The target is Protein Abitram, from Deuterostomia.

Target sequence: MDCVKEQDPEATAPSVIDRYYTRWFRADMKEKPCEDHCVLQHSNRLCVVTLAETHPILQNGREIKSIDYKISNGCSRLNNKVSGKSKKGGQFLTEFAPLCKITCTDETEYTIYSCIRGRLLEVNESILEKPTLLLEKPSTEGYIAIILPKFEECKTITKDLLSREEFESVVSKRTVAQSLPS

Starting binder sequence: QSPAELAESLAASFPEEDREKFRQYVEAWKRRVGREPDNDEVLRLMGRFLIKEIMQEIQEEERRRNQ

Backbone model:
């Protein structure tokens, strides 16, 4: 076990994000190792989907080639008011609904998912213009999407998500399993 | 529920010091766009406001720490 460093009191203060949100996690999304997602849940129901800091996109100095909110022909998250009969409230997403595809410069493609059932309020168009926001500020300017769960579902949408402590345990087990000799 | 009623209900969900900031954010949108927002637009404005407020707080804390 590494020595525990005594921390600067300012360094241990809750981050600004933690003052406004509760963090929830989904590890290994769609059973793809280490493709971890974070959901920032505000007390007013809003949920913000971001990459977890452990996501492969954020590791090893990776660079982004493209980000695409077009999920398939005829389905784009940029077009949040889908034409036709379902005009009110925009798109309703299940927790496994894809939000975007991100291609790194090494041609590896990652799909980012909603994690949360609810109405898609907005996707972050700024990361289309400046993809480095996703890498540099993944929990703030680099967010993926904003989701509004139904009021009656707010307490149940996080039941399958991990708390910060549970997520840290998952990540720790990955590192121990990889680093220990048999 | 009207868009104005929704905006006030959402403003009430913020701490008091942020309520007027959100109202001003909505008013700035009205002036820029030239019309009243519908309910969906109000919800999007709330989401954007939360992101902007958090960003401003982070920048202010970084400025204070670097002085």
């Amino acid at each position: 076990m590494d020595c525990v460093k005594e921390q600067d009191p300012e360094a241990t203060a809750p981050s600004v994000i933690d003052r406004y949100y509760t963090r929830w996690f989904r590890a290994d999304m769609k059973e793809k190792p280490c493709e971890d997602h974070c959901v920032l849940q505000h007390s007013n129901r809003l949920c913000v989907v971001t990459l977890a800091e452990t996501h492969p996109i954020l590791q090893n100095g990776r660079e982004i080639k493209s980000i695409d909110y077009k999920i398939s022909n005829g389905c784009s998250r940029l077009n949040n008011k889908v034409s036709g009969k379902s005009k009110k409230g925009g798109q309703f997403l299940t927790e496994f609904a894809p939000l975007c595809k991100i291609t790194c410069t090494d041609e590896t493609e990652y799909t980012i998912y909603s994690c949360i059932r609810g109405r898609l309020l907005e996707v972050n168009e700024s990361i289309l213009e400046k993809p480095t926001l996703l890498l540099e500020k993944p929990s703030t300017e680099g967010y993926i999407a904003i989701i509004l769960p139904k009021f009656e579902e707010c307490k149940t949408i996080t039941k399958d998500l991990l708390s910060r402590e549970e997520f840290e345990s998952v990540v720790s087990k990955r590192t121990v399993a990889q680093s220990l000799p048999s | 529920q009207s868009p104005a009623e929704l905006a006030e209900s959402l403003a009430a969900s913020f701490p008091e010091e942020d309520r007027e900031k959100f109202r001003q954010y909505v008013e700035a949108w009205k002036r820029r766009v030239g019309r009243e927002p519908d309910n969906d637009e109000v919800l999007r404005l709330m989401g954007r406001f939360l992101i902007k407020e958090i960003m401003q707080e982070i920048q202010e804390e970084e400025r204070r720490r670097n002085q």

All structures and binding outcomes here are computational predictions, not measurements.

## Variant 1

Problem: Can M to E at position 55 of the binder be regarded as beneficial for engaging the target?

Solution: Yes, the predicted benefit is large. In the binder's third helix, M55 rests against target E141. E55 stays near that like charge but adds a salt bridge to target K137 and a hydrogen bond to target T140, which probably outweigh the repulsion. This becomes the best design so far.

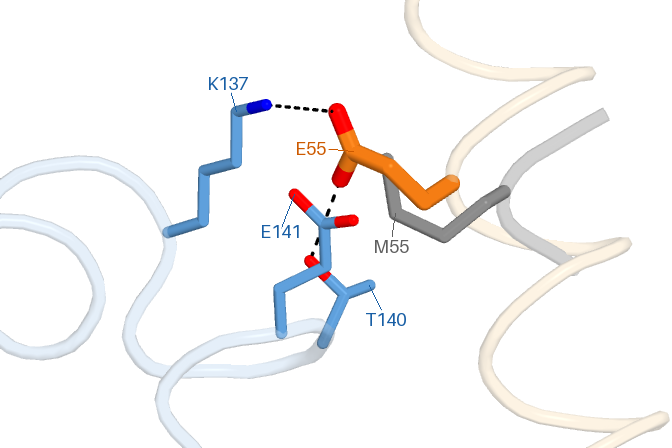
M to E at position 55, with the old side chain gray, the new one orange, and target K137, T140 and E141 blue. Dashes in these pictures mark polar contacts in a single prediction; the text follows the consensus of the predictions, so the two can differ.

## Variant 2

Problem: If you try R to L at position 65, what outcome do you anticipate?

Solution: Essentially no change in predicted binding. Near the end of the third helix, neither side chain keeps a steady hold on the target. R65 stays.

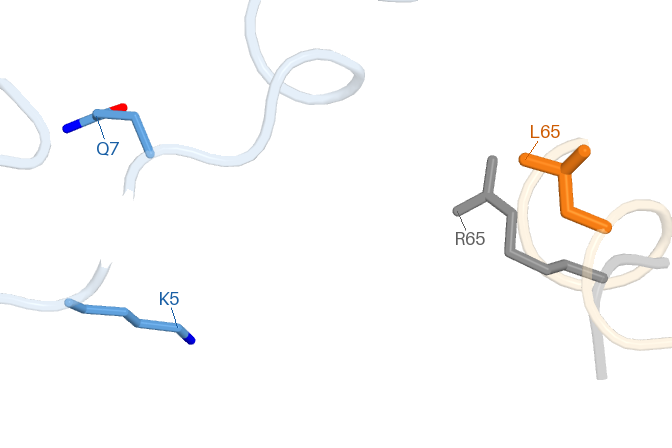
R to L at position 65, with target K5 and Q7.

## Variant 3

Problem: Might the variant with R to Y at position 64 bind more poorly?

Solution: No, binding is expected to be similar. Like its neighbor, binder R64 has no lasting target contact, and the aromatic ring finds none either. R64 is retained.

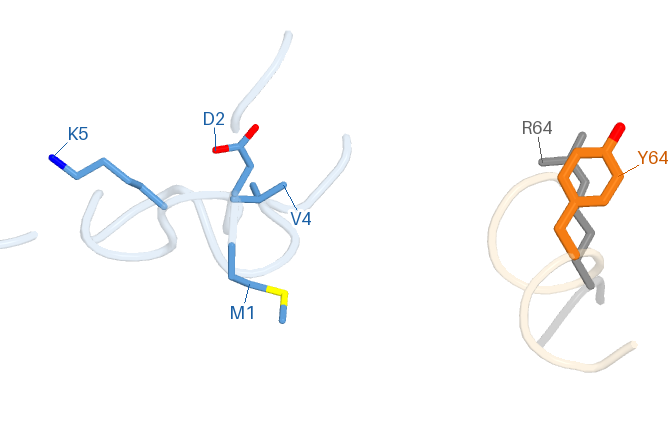
R to Y at position 64, with target M1, D2, V4 and K5.

## Variant 4

Problem: In what direction, if any, does I to V at position 54 move binding?

Solution: Upward, in the prediction. In the third helix, I54 lies against target Y20, Y21 and T140. Valine, one carbon smaller, keeps Y20 and T140. Losing a contact does not itself explain a gain, but the smaller branched side chain may fit a tight space more comfortably. V54 joins E55 in the best design so far.

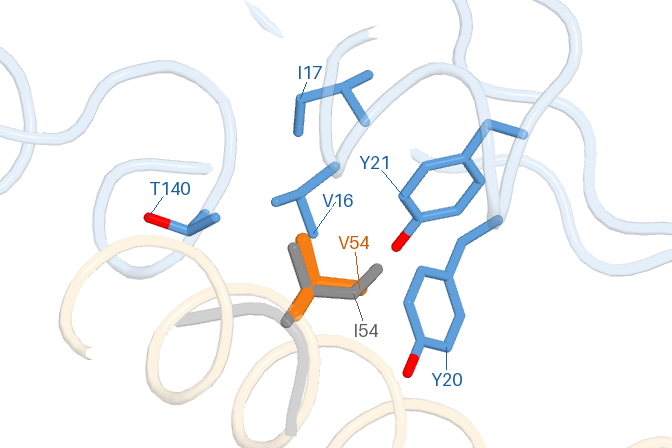
I to V at position 54, with target Y20, Y21 and T140.

## Variant 5

Problem: After D to T at position 38, how well does this binder bind?

Solution: It is predicted to bind about as well as before. D38, in a binder loop, only grazes target G84, and threonine has no steady partner, so little seems to be at stake. D38 stays.

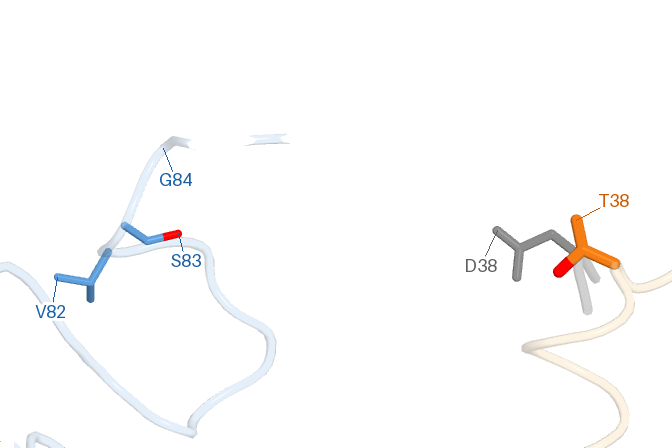
D to T at position 38, with target V82, S83 and G84.

## Variant 6

Problem: Does L to Y at position 43 affect binding?

Solution: It doesn't appear to in the prediction. L43, in the third helix, touches target L121. Tyrosine keeps that contact, reaches target L148 and hydrogen bonds to target R45. The added contacts bring no clear advantage, perhaps because taking the hydroxyl out of water offsets them. L43 is kept.

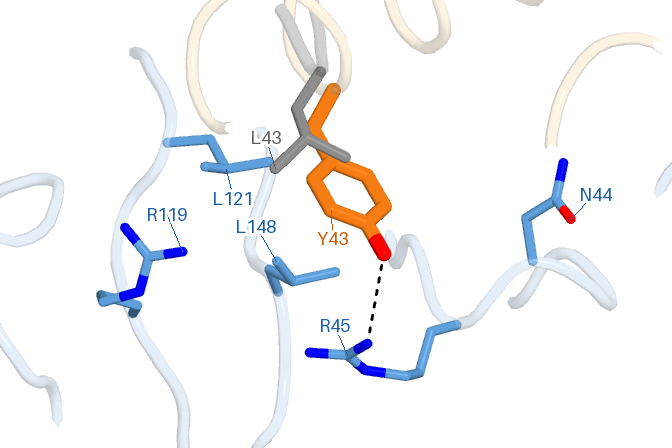
L to Y at position 43, with target R45, L121 and L148.

## Variant 7

Problem: Can R to K at position 44 be considered helpful?

Solution: No, it is predicted to be inconsequential. From the third helix, either long, positive side chain lies against target L121 and E122, so lysine seems able to do the same job. R44 remains.

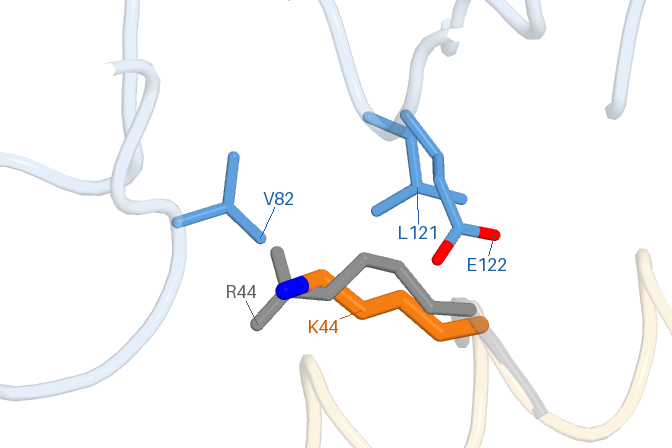
R to K at position 44, with target L121 and E122.

## Variant 8

Problem: What do you anticipate from L to Y at position 50 together with E to G at position 55?

Solution: A large decline in predicted binding. Binder L50 nestles against target Y20, Y21 and H42, while binder E55 bonds to target K137 and T140. The variant cannot be placed reliably on the target, so its contacts are unknown. Tyrosine may crowd the aromatic patch, and glycine gives up the carboxylate and may loosen the third helix, but their effects cannot be separated. Neither is kept.

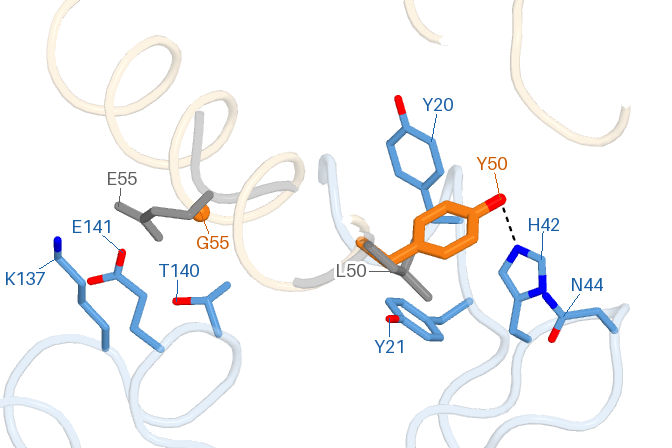
L to Y at position 50 and E to G at position 55, with target Y20, Y21, H42, K137 and T140.

## Variant 9

Problem: Might I to P at position 51 be expected to weaken binding?

Solution: No, predicted binding is similar. Binder I51 meets target T140, Y143 and I146, and proline keeps the first two. Binder L50 also loses its contact with target Y20, and binder E57 its hydrogen bond to that residue. Proline usually strains a helix, and the contacts do not explain why the third helix tolerates it. I51 stays.

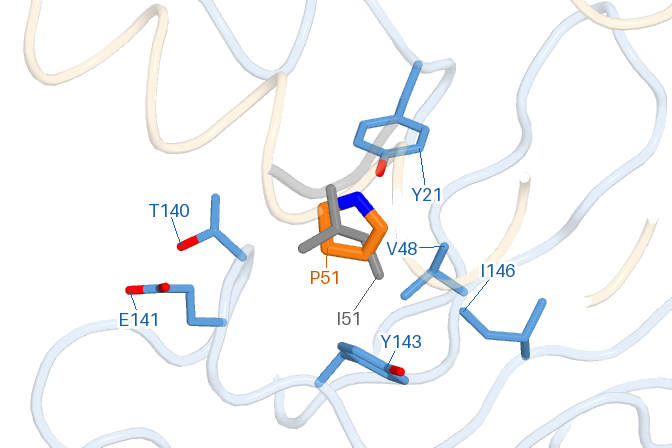
I to P at position 51, with target T140, Y143 and I146.

## Variant 10

Problem: Which way, if at all, does R to K at position 48 move binding?

Solution: Predicted binding stays put. R48, in the third helix, lies against target E122 and forms a salt bridge with it. Lysine loses the packing but preserves the charge pair, which may be enough. R48 is retained.

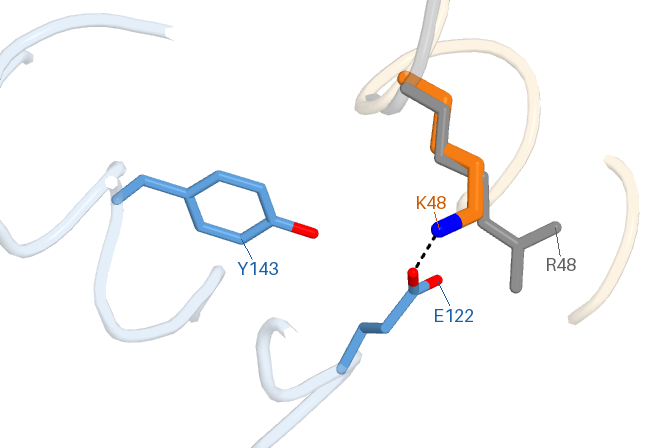
R to K at position 48, with target E122 and Y143.

## Variant 11

Problem: How well does the binder bind after E to I at position 57?

Solution: About as well as before, by prediction. Both side chains reach from the third helix to target V16 and Y20, but isoleucine gives up a salt bridge to target R19 and a hydrogen bond to Y20. Nearby packing also shifts. Those polar bonds may be worth little, or nonpolar contact may compensate for them. The change is not kept.

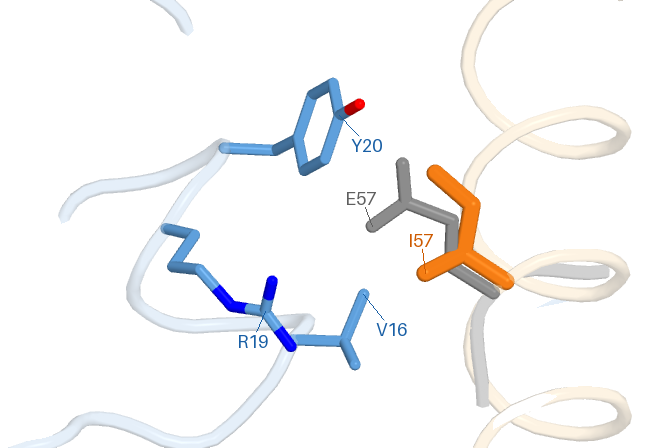
E to I at position 57, with target V16, R19 and Y20.

## Variant 12

Problem: Say whether V to M at position 54, together with R to W at position 65, affects binding.

Solution: It seems to: predicted binding weakens greatly. The longer M54 leaves target Y20 for I17 and Y21 while keeping T140. Binder position 65 has no steady target contact before or after. Crowding at 54 would fit the earlier preference for valine over isoleucine, though neither change is tested alone. Both are dropped.

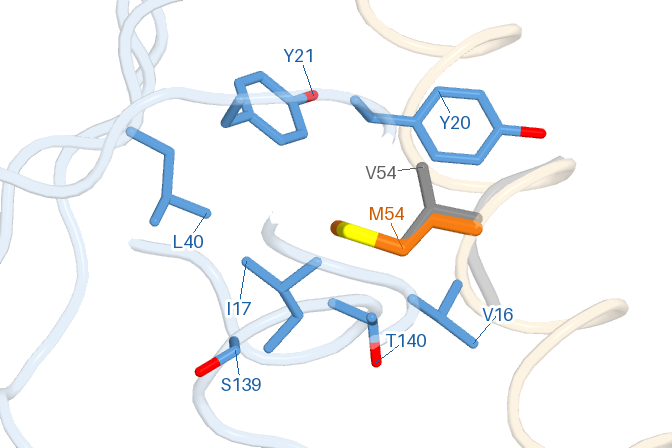
V to M at position 54, with target I17, Y20, Y21 and T140.

## Variant 13

Problem: Can E to I at position 53, combined with E to R at position 57, be regarded as beneficial?

Solution: Yes, a benefit is predicted. Both sit in the third helix. E53 has no steady partner, whereas I53 rests on target Y20. R57 keeps contact with target V16 and Y20 but loses glutamate's bonds to target R19 and Y20. Binder P15 now also reaches Y20, and binder I51 meets target V48. Fuller nonpolar cover of the Y20 ring may account for the gain, though neither change can be credited alone. Both enter the best design so far.

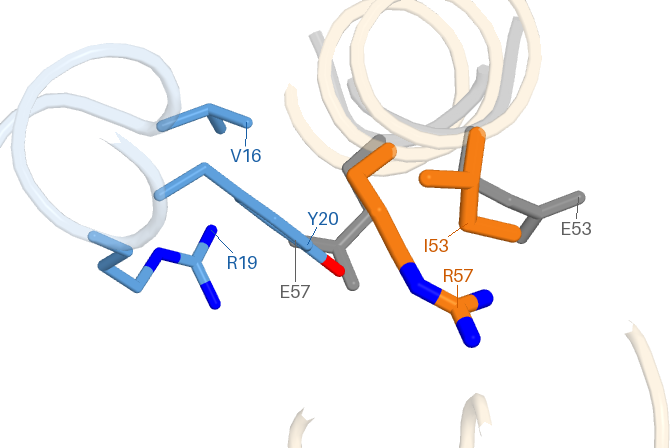
E to I at position 53 and E to R at position 57, with target V16, R19 and Y20.

## Variant 14

Problem: If you try M to L at position 46 with E to L at position 55, what do you anticipate?

Solution: A decline in predicted binding. In the third helix, M46 touches target N44 and L46, and its replacement reaches only the latter. Leucine at 55 keeps target E141 but cannot bond to K137 or T140. Binder S13 also loses its hydrogen bond to target N44. The result fits the earlier advantage of glutamate over methionine at 55, although position 46 may contribute. Neither change is kept.

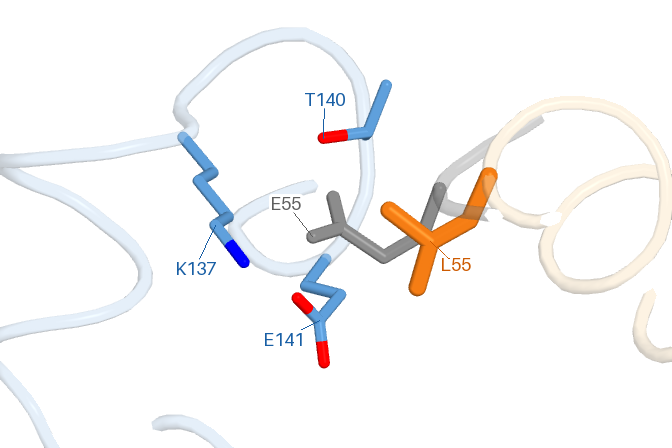
E to L at position 55, with target K137, T140 and E141.

## Variant 15

Problem: Might the variant with G to K at position 47 bind more poorly?

Solution: Yes, poorer binding is expected. G47, in the third helix, just brushes target L46 and I146. Lysine presses against both and forms a salt bridge with target E122. However, binder L43 and R48 lose their packing against target L121 and E122, and binder S13 loses its bond to target N44. Glycine probably lets the helix sit close, where a long side chain displaces its neighbors. G47 stays.

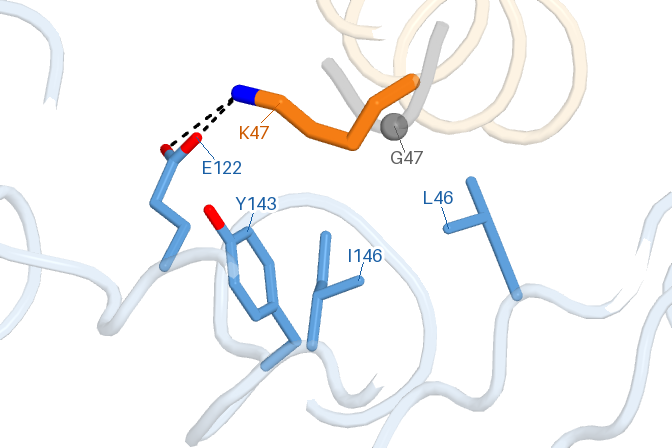
G to K at position 47, with target L46, E122 and I146.

## Variant 16

Problem: In what direction, if any, do D to Q at position 40 and V to F at position 54 move binding?

Solution: Sharply downward, in the prediction. Early in the third helix, D40 forms a salt bridge with target R119 and a hydrogen bond to the backbone of target G89. Neutral glutamine merely touches G89. F54 leaves target Y20 and spreads across V16, I17, Y21, S139 and T140. The lost bonds, excess bulk at 54, or both could be responsible. Neither change is carried forward.

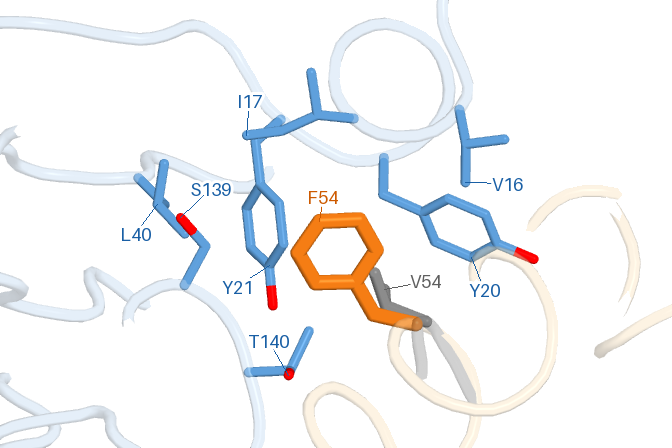
V to F at position 54, with target V16, I17, Y20, Y21, S139 and T140.

## Variant 17

Problem: After E to D at position 61, how well does this binder bind?

Solution: It is expected to bind about as well as before. Late in the third helix, E61 only skims target V16. The shorter aspartate forms a salt bridge with target R19, but a charge pair at the interface's edge may gain little in competition with water. E61 remains.

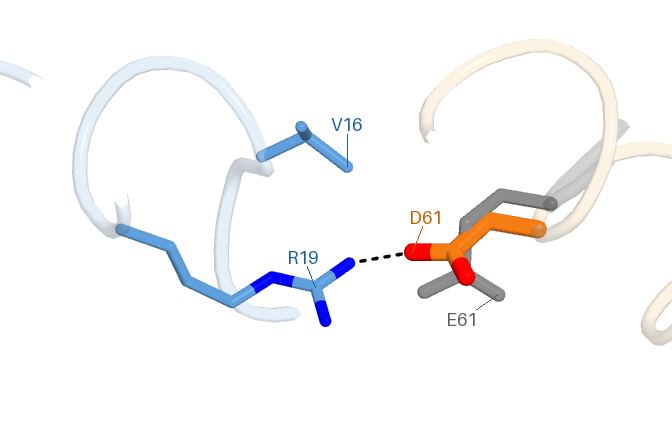
E to D at position 61, with target V16 and R19.

## What the target wants

The best design overall is variant 13, predicted to bind far better than the start. It carries E to I at position 53, I to V at position 54, M to E at position 55 and E to R at position 57.

Final binder sequence: QSPAELAESLAASFPEEDREKFRQYVEAWKRRVGREPDNDEVLRLMGRFLIKIVEQRIQEEERRRNQ

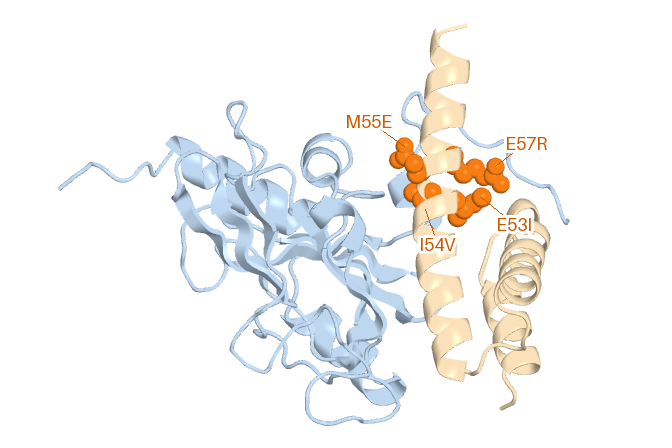
The whole final complex, with the target pale blue, the binder pale orange, and side chains that differ from the start as orange spheres.

The predictions favor an interface carried by the binder's third helix. The clearest preference is for glutamate at 55, bonded to target K137 and T140. Small residues are favored at two positions: valine at 54, against target Y20, Y21 and T140, and glycine at 47, facing target L46 and I146. Binder I53 and R57 are favored as a pair around target Y20.

The best design also keeps nonpolar side chains at 43, 46, 50, 51 and 58, an acid at 40 for target R119, and a positive charge at 48 for target E122, though no variant shows any of these to be individually essential. The single changes tried at 38, 43, 44, 48, 51, 57, 61, 64 and 65 make little predicted difference.

The predictions argue against a long side chain at 47 and, on the evidence of paired changes, against bulk at 54 or giving up the acid at 55. On this target, added contacts seem less valuable than a close, uncrowded fit of the helix.